The surface this binder covers belongs to a bacterial Rrf2 family transcriptional regulator. It brings the target's N-terminal segment together with helices near its C-terminus, forming a hydrophobic patch edged with charged residues. The binder, 65 residues long, lays two helices across it.

Target sequence: MMEFSRQADYAVRAIVELSHRPEGELLHSSEIACNQDIPERYLPTIIRTLARAGIIRTFRGSHGGVSLTNPPADITLREVVEAIDGPLLMNRCQLQPGECRRDNGDKCDIHDFWENLAQDILNELEGVDFSELANAVSL

Starting binder: HRRRRTIEEILELIERLRRIIDRYEPAASKSDGHGGEIRFAFDMVRDFLYDLFDRLLAMARRSSQ

Here is the predicted structure of the unmutated complex.
């Protein structure tokens, strides 16, 4: 079952927090949790997953922390959600319990409906970057 | 040179996604020849998007504090 998980919500918040900081600034995970109201027990898994996906980098030591790998404008909402929840809207035939019909030369109307709908939604999520999403009122 | 607030961008994304739901719903309602499979797929996507909307709005409420 496809869903937007609580962990993906927290991950989006974490990337928003990092996006508000000067490029290259390291934040400790506790700062991220505090500022974005993320339960600290979820943060190690979220950080590990985002790091595995290449979205953030982690640094050890007393001056360590977390930073974005790329500028916020190059990070999309789609890629953050997919890093946490897995590929969105991709299990075409697996979403049709019991049948995947194939006629020679004919298209499957269910497959085409799903692909068109999924493509339109994924295009919108790909079009949202964290520069836009993390925009804040400036003085 | 005032920047947009995060809530406005979130609301715009939600509205664009809602328009996609609205565009596909008539076809899903007319899918009587497919045993409900198109309706099932549409309902799954719609439910995912409504959950996404709830989470994005919660984030916007926190940012607008």
């Amino acid at each position: 079952m496809m869903e937007f998980s609580r962990q993906a919500d927290y991950a989006v918040r974490a990337i928003v927090e990092l996006s508000h900081r000067p490029e290259g600034e390291l934040l400790h995970s506790s700062e991220i949790a505090c500022n974005q109201d993320i339960p600290e027990r979820y943060l190690p898994t979220i950080i590990r997953t985002l790091a595995r996906a290449g979205i953030i980098r982690t640094f050890r030591g007393s001056h360590g922390g977390v930073s974005l790998t790329n500028p916020p404008a190059d990070i999309t909402l789609r890629e953050v959600v997919e890093a946490i929840d897995g590929p969105l809207l991709m299990n075409r035939c697996q979403l049709q319990p019991g049948e995947c019909r194939r006629d020679n030369g004919d298209k499957c109307d269910i497959h085409d409906f799903w692909e068109n709908l999924a493509q339109d939604i994924l295009n919108e999520l790909e079009g949202v970057d964290f520069s836009e999403l993390a925009n804040a009122v400036s003085l | 040179h005032r920047r947009r607030r995060t809530i406005e961008e979130i609301l715009e994304l939600i509205e664009r996604l809602r328009r996609i739901i609205d565009r596909y719903e008539p076809a899903a309602s007319k899918s009587d020849g497919h045993g409900g499979e198109i309706r099932f797929a549409f309902d799954m996507v719609r439910d995912f998007l409504y959950d996404l909307f709830d989470r994005l709005l919660a984030m916007a409420r926190r940012s607008s504090q």

None of these binders was made or assayed, so every structure and outcome is a prediction. Each candidate is built from, and compared with, the best design so far, called the reference.

Problem: What does Glu9Phe/Phe48Tyr, one substitution in each helix, do to the starting binder?

Solution: It ranks better and becomes the reference. Glu9 only grazes target Glu132, whereas Phe9 lies against target Val128, Glu132, Leu133 and Ala136. Tyr48 keeps the old ring's partners, target Met2, Glu3, Phe4 and Leu88. Nonpolar burial at position 9 is a plausible cause, though neither substitution is tried alone.

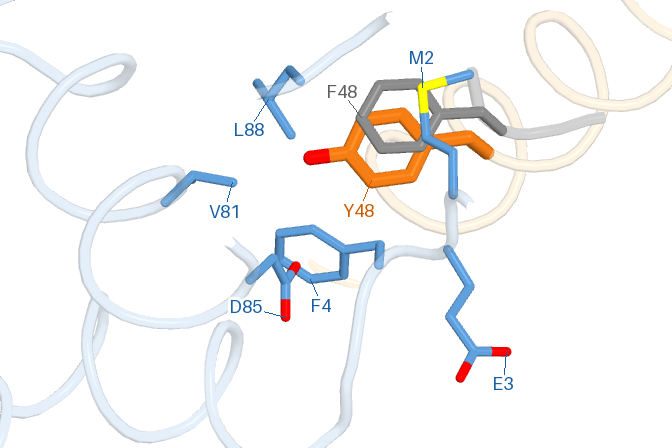
Phe48Tyr, with the old side chain gray and the new orange, among target Met2, Glu3, Phe4 and Leu88 in blue. Here and below, any dashes link polar atoms that lie close in one sampled model; some don't hold up in repeat predictions, and the text doesn't count them.

Problem: How does Ala41Leu/Arg55Ala fare in the second helix?

Solution: It comes out ahead in the prediction, and both substitutions are carried forward. Leu41 offers target Trp114 a larger hydrophobic partner than alanine does. Ala55 still touches target Phe4 and Asp9, giving up a salt bridge to the latter but removing a positive charge near target Arg6 and Arg13. Fuller packing, less repulsion or both may contribute.

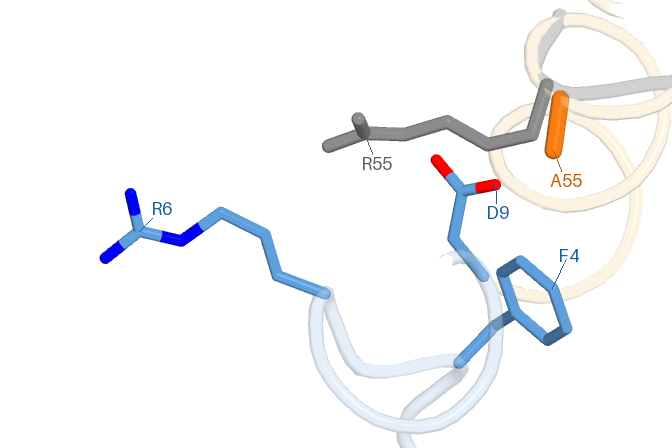
Arg55Ala beside target Phe4, Arg6 and Asp9.

Problem: What follows from Ile38Val/Phe42Asn, early in the same helix?

Solution: The predicted effect is negative, so the reference stands. Ile38 reaches target Asp109, Ile110 and Phe113, but Val38 reaches only Phe113. Asn42 also stays against Phe113, although a polar amide is probably a poor replacement for a ring there.

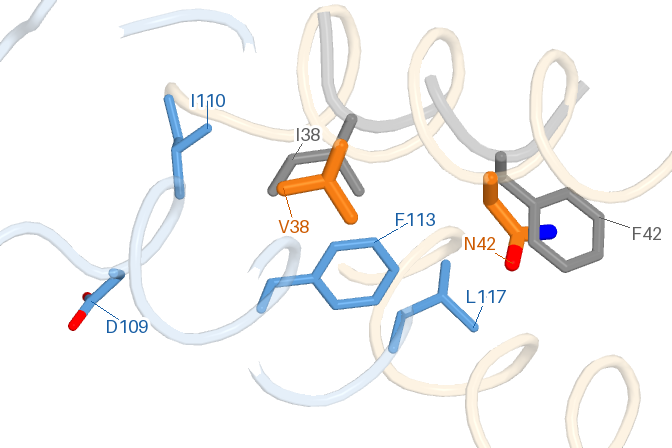
Ile38Val/Phe42Asn with target Asp109, Ile110, Phe113 and Leu117.

Problem: And if the pair is Ile38Val/Phe42Tyr?

Solution: This candidate ranks about level and is not kept. Val38 touches target Ile110 and Phe113, and Tyr42 preserves the aromatic contact with Phe113. Only position 42 differs from the previous candidate, so tyrosine outranks asparagine here, presumably because its ring covers a nonpolar neighbor better.

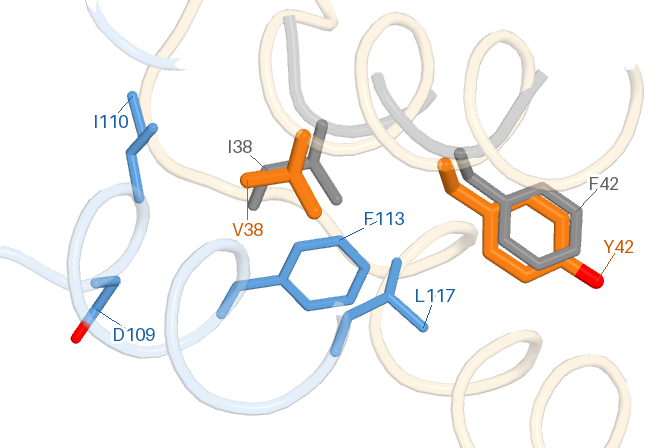
Ile38Val/Phe42Tyr with target Asp109, Ile110, Phe113 and Leu117.

Problem: Where does Ala28Tyr/Tyr48Thr land?

Solution: It is inferior by the score and is dropped. Ala28, on the first helix, skims target Phe113, while Tyr28 finds no lasting partner. Thr48 retains target Phe4 but loses Met2, Glu3 and Leu88. Threonine seems too small for that site, though position 28 may share the blame.

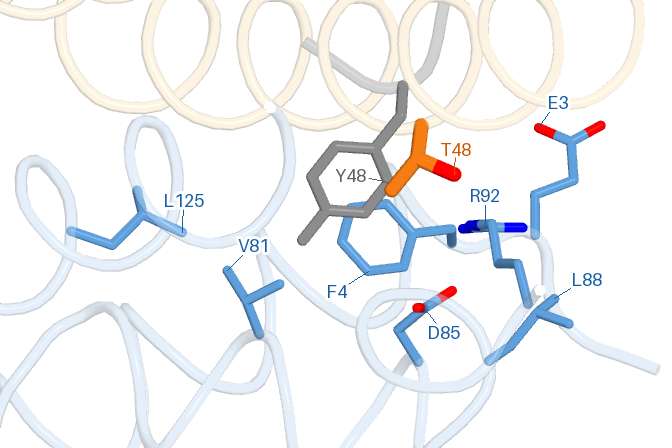
Tyr48Thr amid target Glu3, Phe4, Val81 and Leu88.

Problem: What about Leu49Tyr/Asp51Ile, midway along the second helix?

Solution: It ranks far worse, leaving the reference in place. Leu49 rests on target Ile121, a contact that Tyr49 loses, perhaps because the ring does not fit. Position 51 moves from target Phe4 to Met2 and Ser5. Binder Tyr48 also trades target Met2 and Glu3 for a hydrogen bond to Asp85, suggesting that the pair disturbs nearby packing.

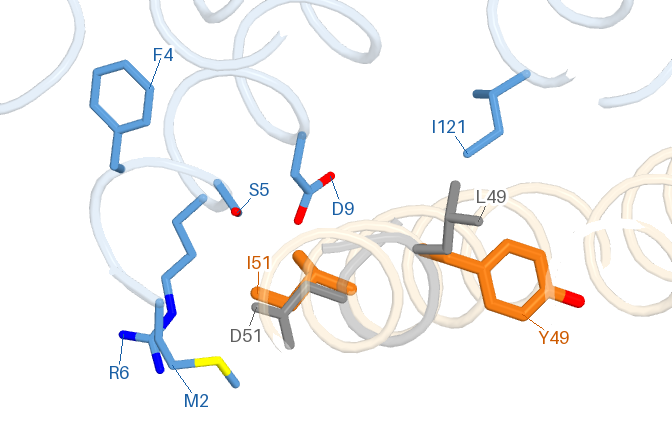
Leu49Tyr/Asp51Ile with target Met2, Phe4, Ser5 and Ile121.

Problem: How does Glu8Gln/Leu17Ala, in the first helix, compare?

Solution: It comes out behind in the prediction and is set aside. Position 8 has no stable target contact in either form. Leu17 leans on target Glu124, which alanine cannot reach, so lost packing is the likelier explanation.

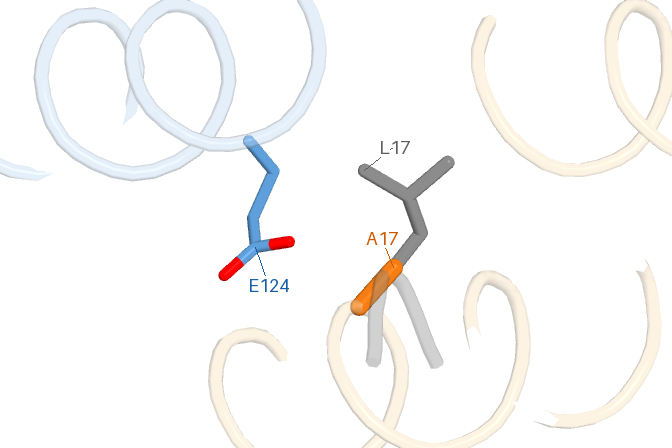
Leu17Ala opposite target Glu124.

Problem: What is the effect of Arg5Asn/Glu37Val?

Solution: The predicted effect is about neutral, and the reference stays. Neither residue at position 5 engages the target. On the second helix, Val37 meets target Ile110 as glutamate does, so that contact appears not to need a charge.

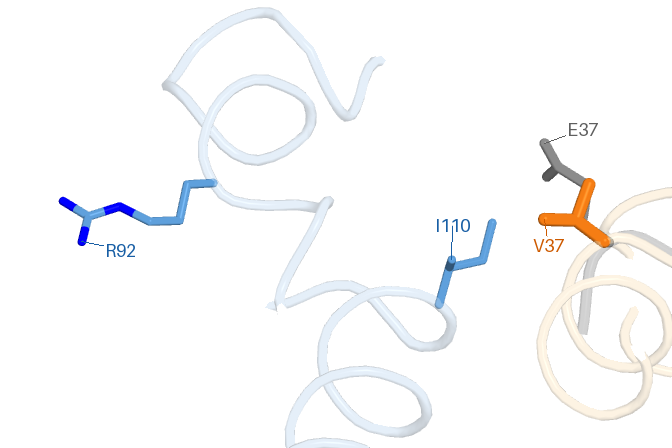
Glu37Val near target Arg92 and Ile110.

Problem: What happens with Ile38Lys/Phe40Arg, which adds positive charge to the second helix?

Solution: The candidate is superior by the score and becomes the reference. Lys38 keeps isoleucine's contacts with target Asp109, Ile110 and Phe113 and adds a salt bridge to Asp109, as suits a hydrocarbon chain with a charged tip. Where Phe40 has no regular partner, Arg40 touches target Gln94 and donates a hydrogen bond to the backbone of target Arg92. Either substitution, or both, could account for the gain.

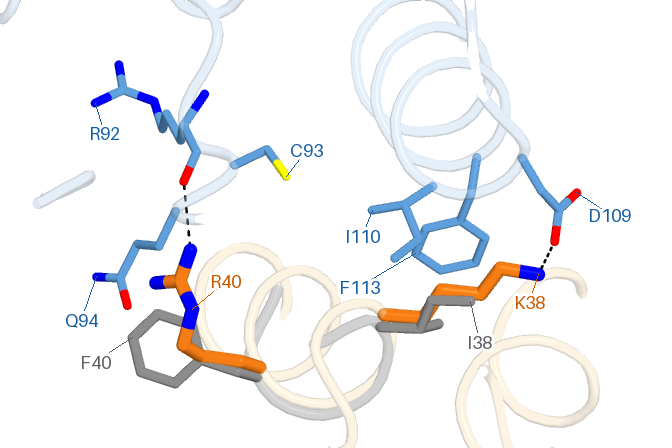
Ile38Lys/Phe40Arg with target Arg92, Gln94, Asp109, Ile110 and Phe113.

Problem: How does Thr6Asn/Ser63Ala, near the binder's two ends, rank?

Solution: It roughly ties and is not adopted. Asn6 keeps threonine's contact with target Ala136 and adds a hydrogen bond to its backbone. Ala63 holds target Val137 but releases Ser138. These changes may cancel, or each may matter little.

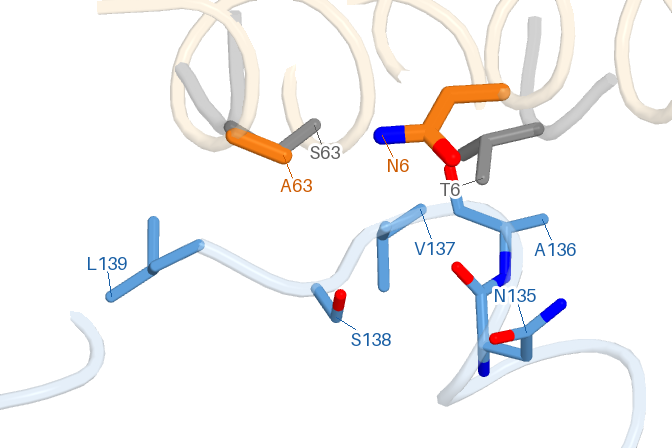
Thr6Asn/Ser63Ala along target Asn135 to Leu139.

Problem: And Thr6Asn/Leu11Glu, both in the first helix?

Solution: The ranking hardly moves, so the reference remains. Asn6 again bonds to the backbone of target Ala136, while position 11 stays out of the interface. An added hydrogen bond need not improve predicted binding.

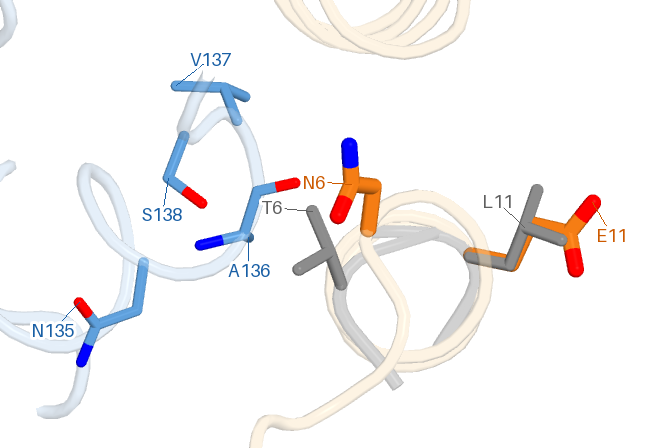
Thr6Asn/Leu11Glu with target Asn135 to Ser138.

Problem: What does Thr6Asn/Arg18His give?

Solution: It comes out about even and is left behind. Asn6 touches target Ala136, this time without the hydrogen bond, and neither Arg18 nor His18 settles against the target. Across these pairings, asparagine shows no advantage over threonine.

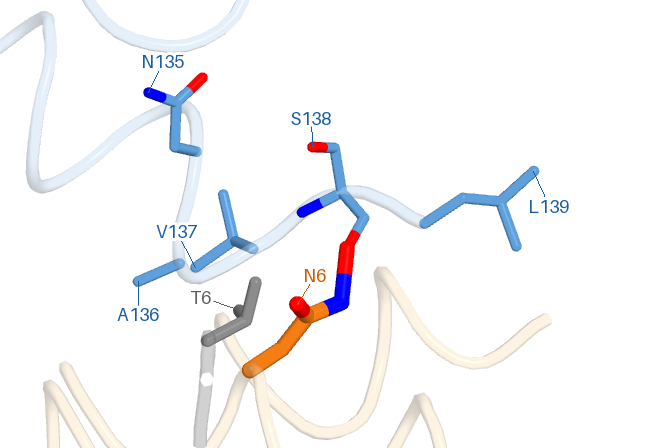
Thr6Asn beside target Asn135 to Leu139.

Problem: Back in the second helix, what comes of Tyr48Glu/Ala55Tyr?

Solution: The predicted effect is strongly negative, and the pair is discarded. Glu48 gains a salt bridge to target Arg92 and keeps Met2, but loses Glu3, Phe4 and Leu88. Tyr55 meets target Ala8 and Asp9 in place of Phe4 and Asp9. Both positions thus leave target Phe4, and the salt bridge apparently cannot repay the lost hydrophobic contact.

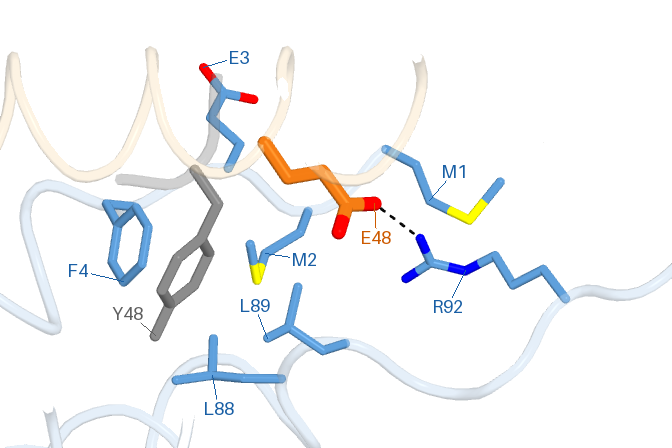
Tyr48Glu among target Met2, Glu3, Phe4, Leu88 and Arg92.

Problem: How do the charge changes of Arg2Glu/Asp47Asn play out?

Solution: They leave the ranking about where it is and are not retained. Neither position holds a persistent target contact before or after, which fits that result.

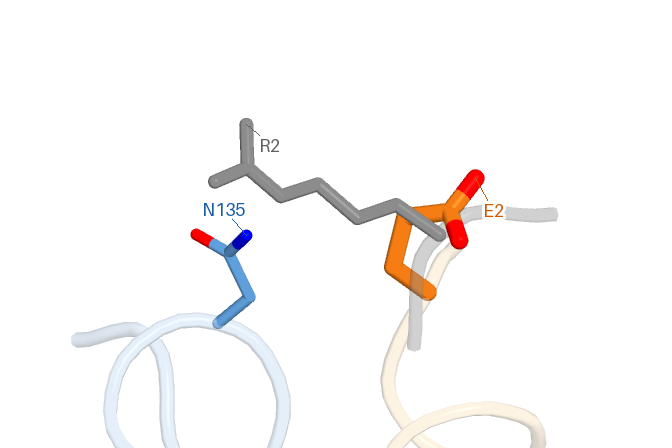
Arg2Glu shown with target Asn135.

Problem: Where does Glu15Asp/Ser63Ala fall?

Solution: It is comparable by the score, so the reference holds. Position 15 lies outside the interface with either acid. Ala63 again keeps target Val137 and loses Ser138, at little apparent cost.

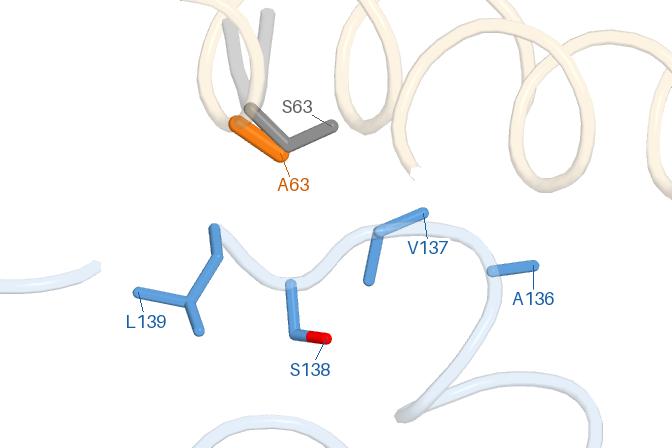
Ser63Ala near target Ala136 to Leu139.

Problem: What about Ala60Val/Ser63Ala, at the end of the second helix?

Solution: The prediction is essentially unchanged, as is the reference. Ala60 brushes target Val137, yet the larger Val60 makes no lasting contact. Ala63 touches only Val137, as before.

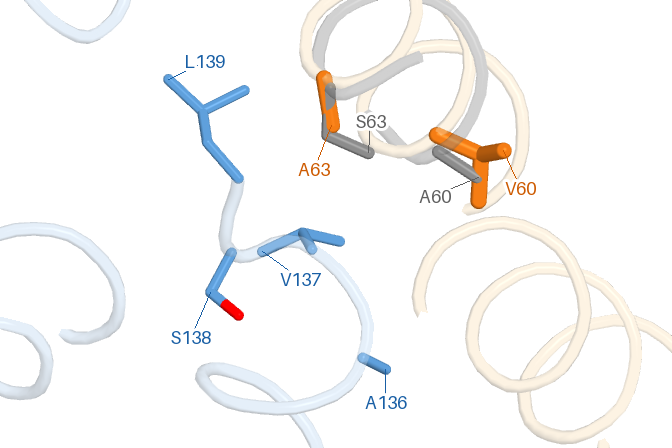
Ala60Val/Ser63Ala alongside target Ala136 to Leu139.

Problem: How does Phe9Trp/Ser63Ala compare?

Solution: It ranks about the same and is not taken up. Trp9 adds target Leu133 to Val128, Glu132 and Ala136, which Phe9 covers in the current reference, while Ala63 again loses target Ser138. Phenylalanine seems large enough for this patch.

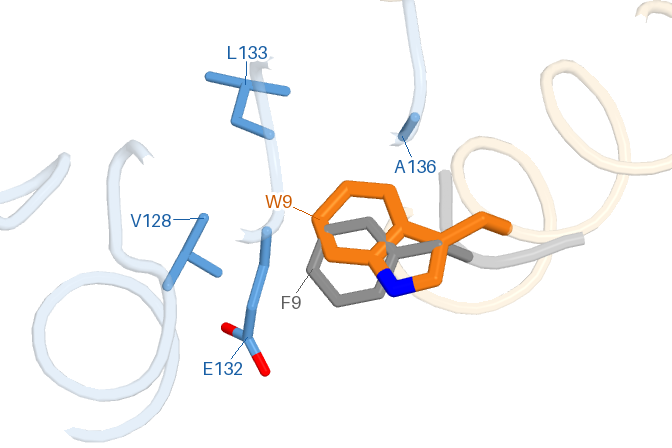
Phe9Trp against target Val128, Glu132, Leu133 and Ala136.

The best design overall carries Glu9Phe/Ile38Lys/Phe40Arg/Ala41Leu/Phe48Tyr/Arg55Ala. It ranks far better than the starting binder, and its interface is predicted with confidence.

Final sequence: HRRRRTIEFILELIERLRRIIDRYEPAASKSDGHGGEKRRLFDMVRDYLYDLFDALLAMARRSSQ

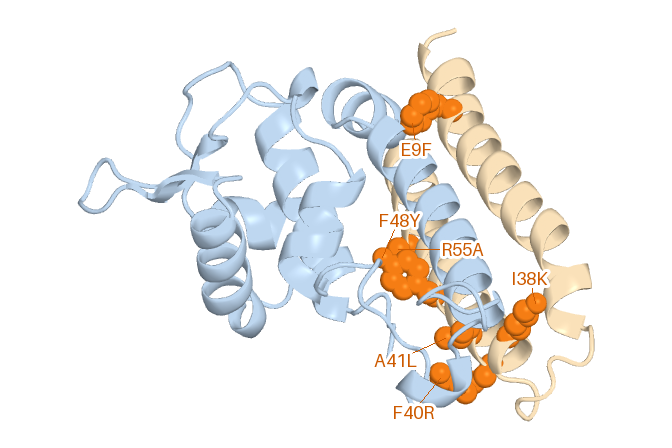
The final complex, with the target pale blue, the binder pale orange and the substituted side chains as orange spheres.

What, then, does this target want? The predictions favor a hydrophobic center: an aromatic ring at binder position 48 against target Met2, Phe4 and Leu88, another at 42 against target Phe113, and leucines at 17 and 49 near target Ile121. They also favor designs with an aromatic residue at 9 over target Val128 and Ala136, leucine at 41 on target Trp114, and a small neutral residue at 55. Toward the rim, they favor long basic side chains at 38 and 40, reaching target Asp109 and the backbone of target Arg92. Binder Arg16, Arg23 and Tyr24 make polar contacts with target Glu124 or Asp120 in both the starting and final designs, but are never varied.

The predictions disfavor candidates with small polar or acidic residues in place of the rings at 42 or 48, tyrosine at 49 or 55, or alanine at 17. Because substitutions come in pairs, most of these single-position preferences remain inferences.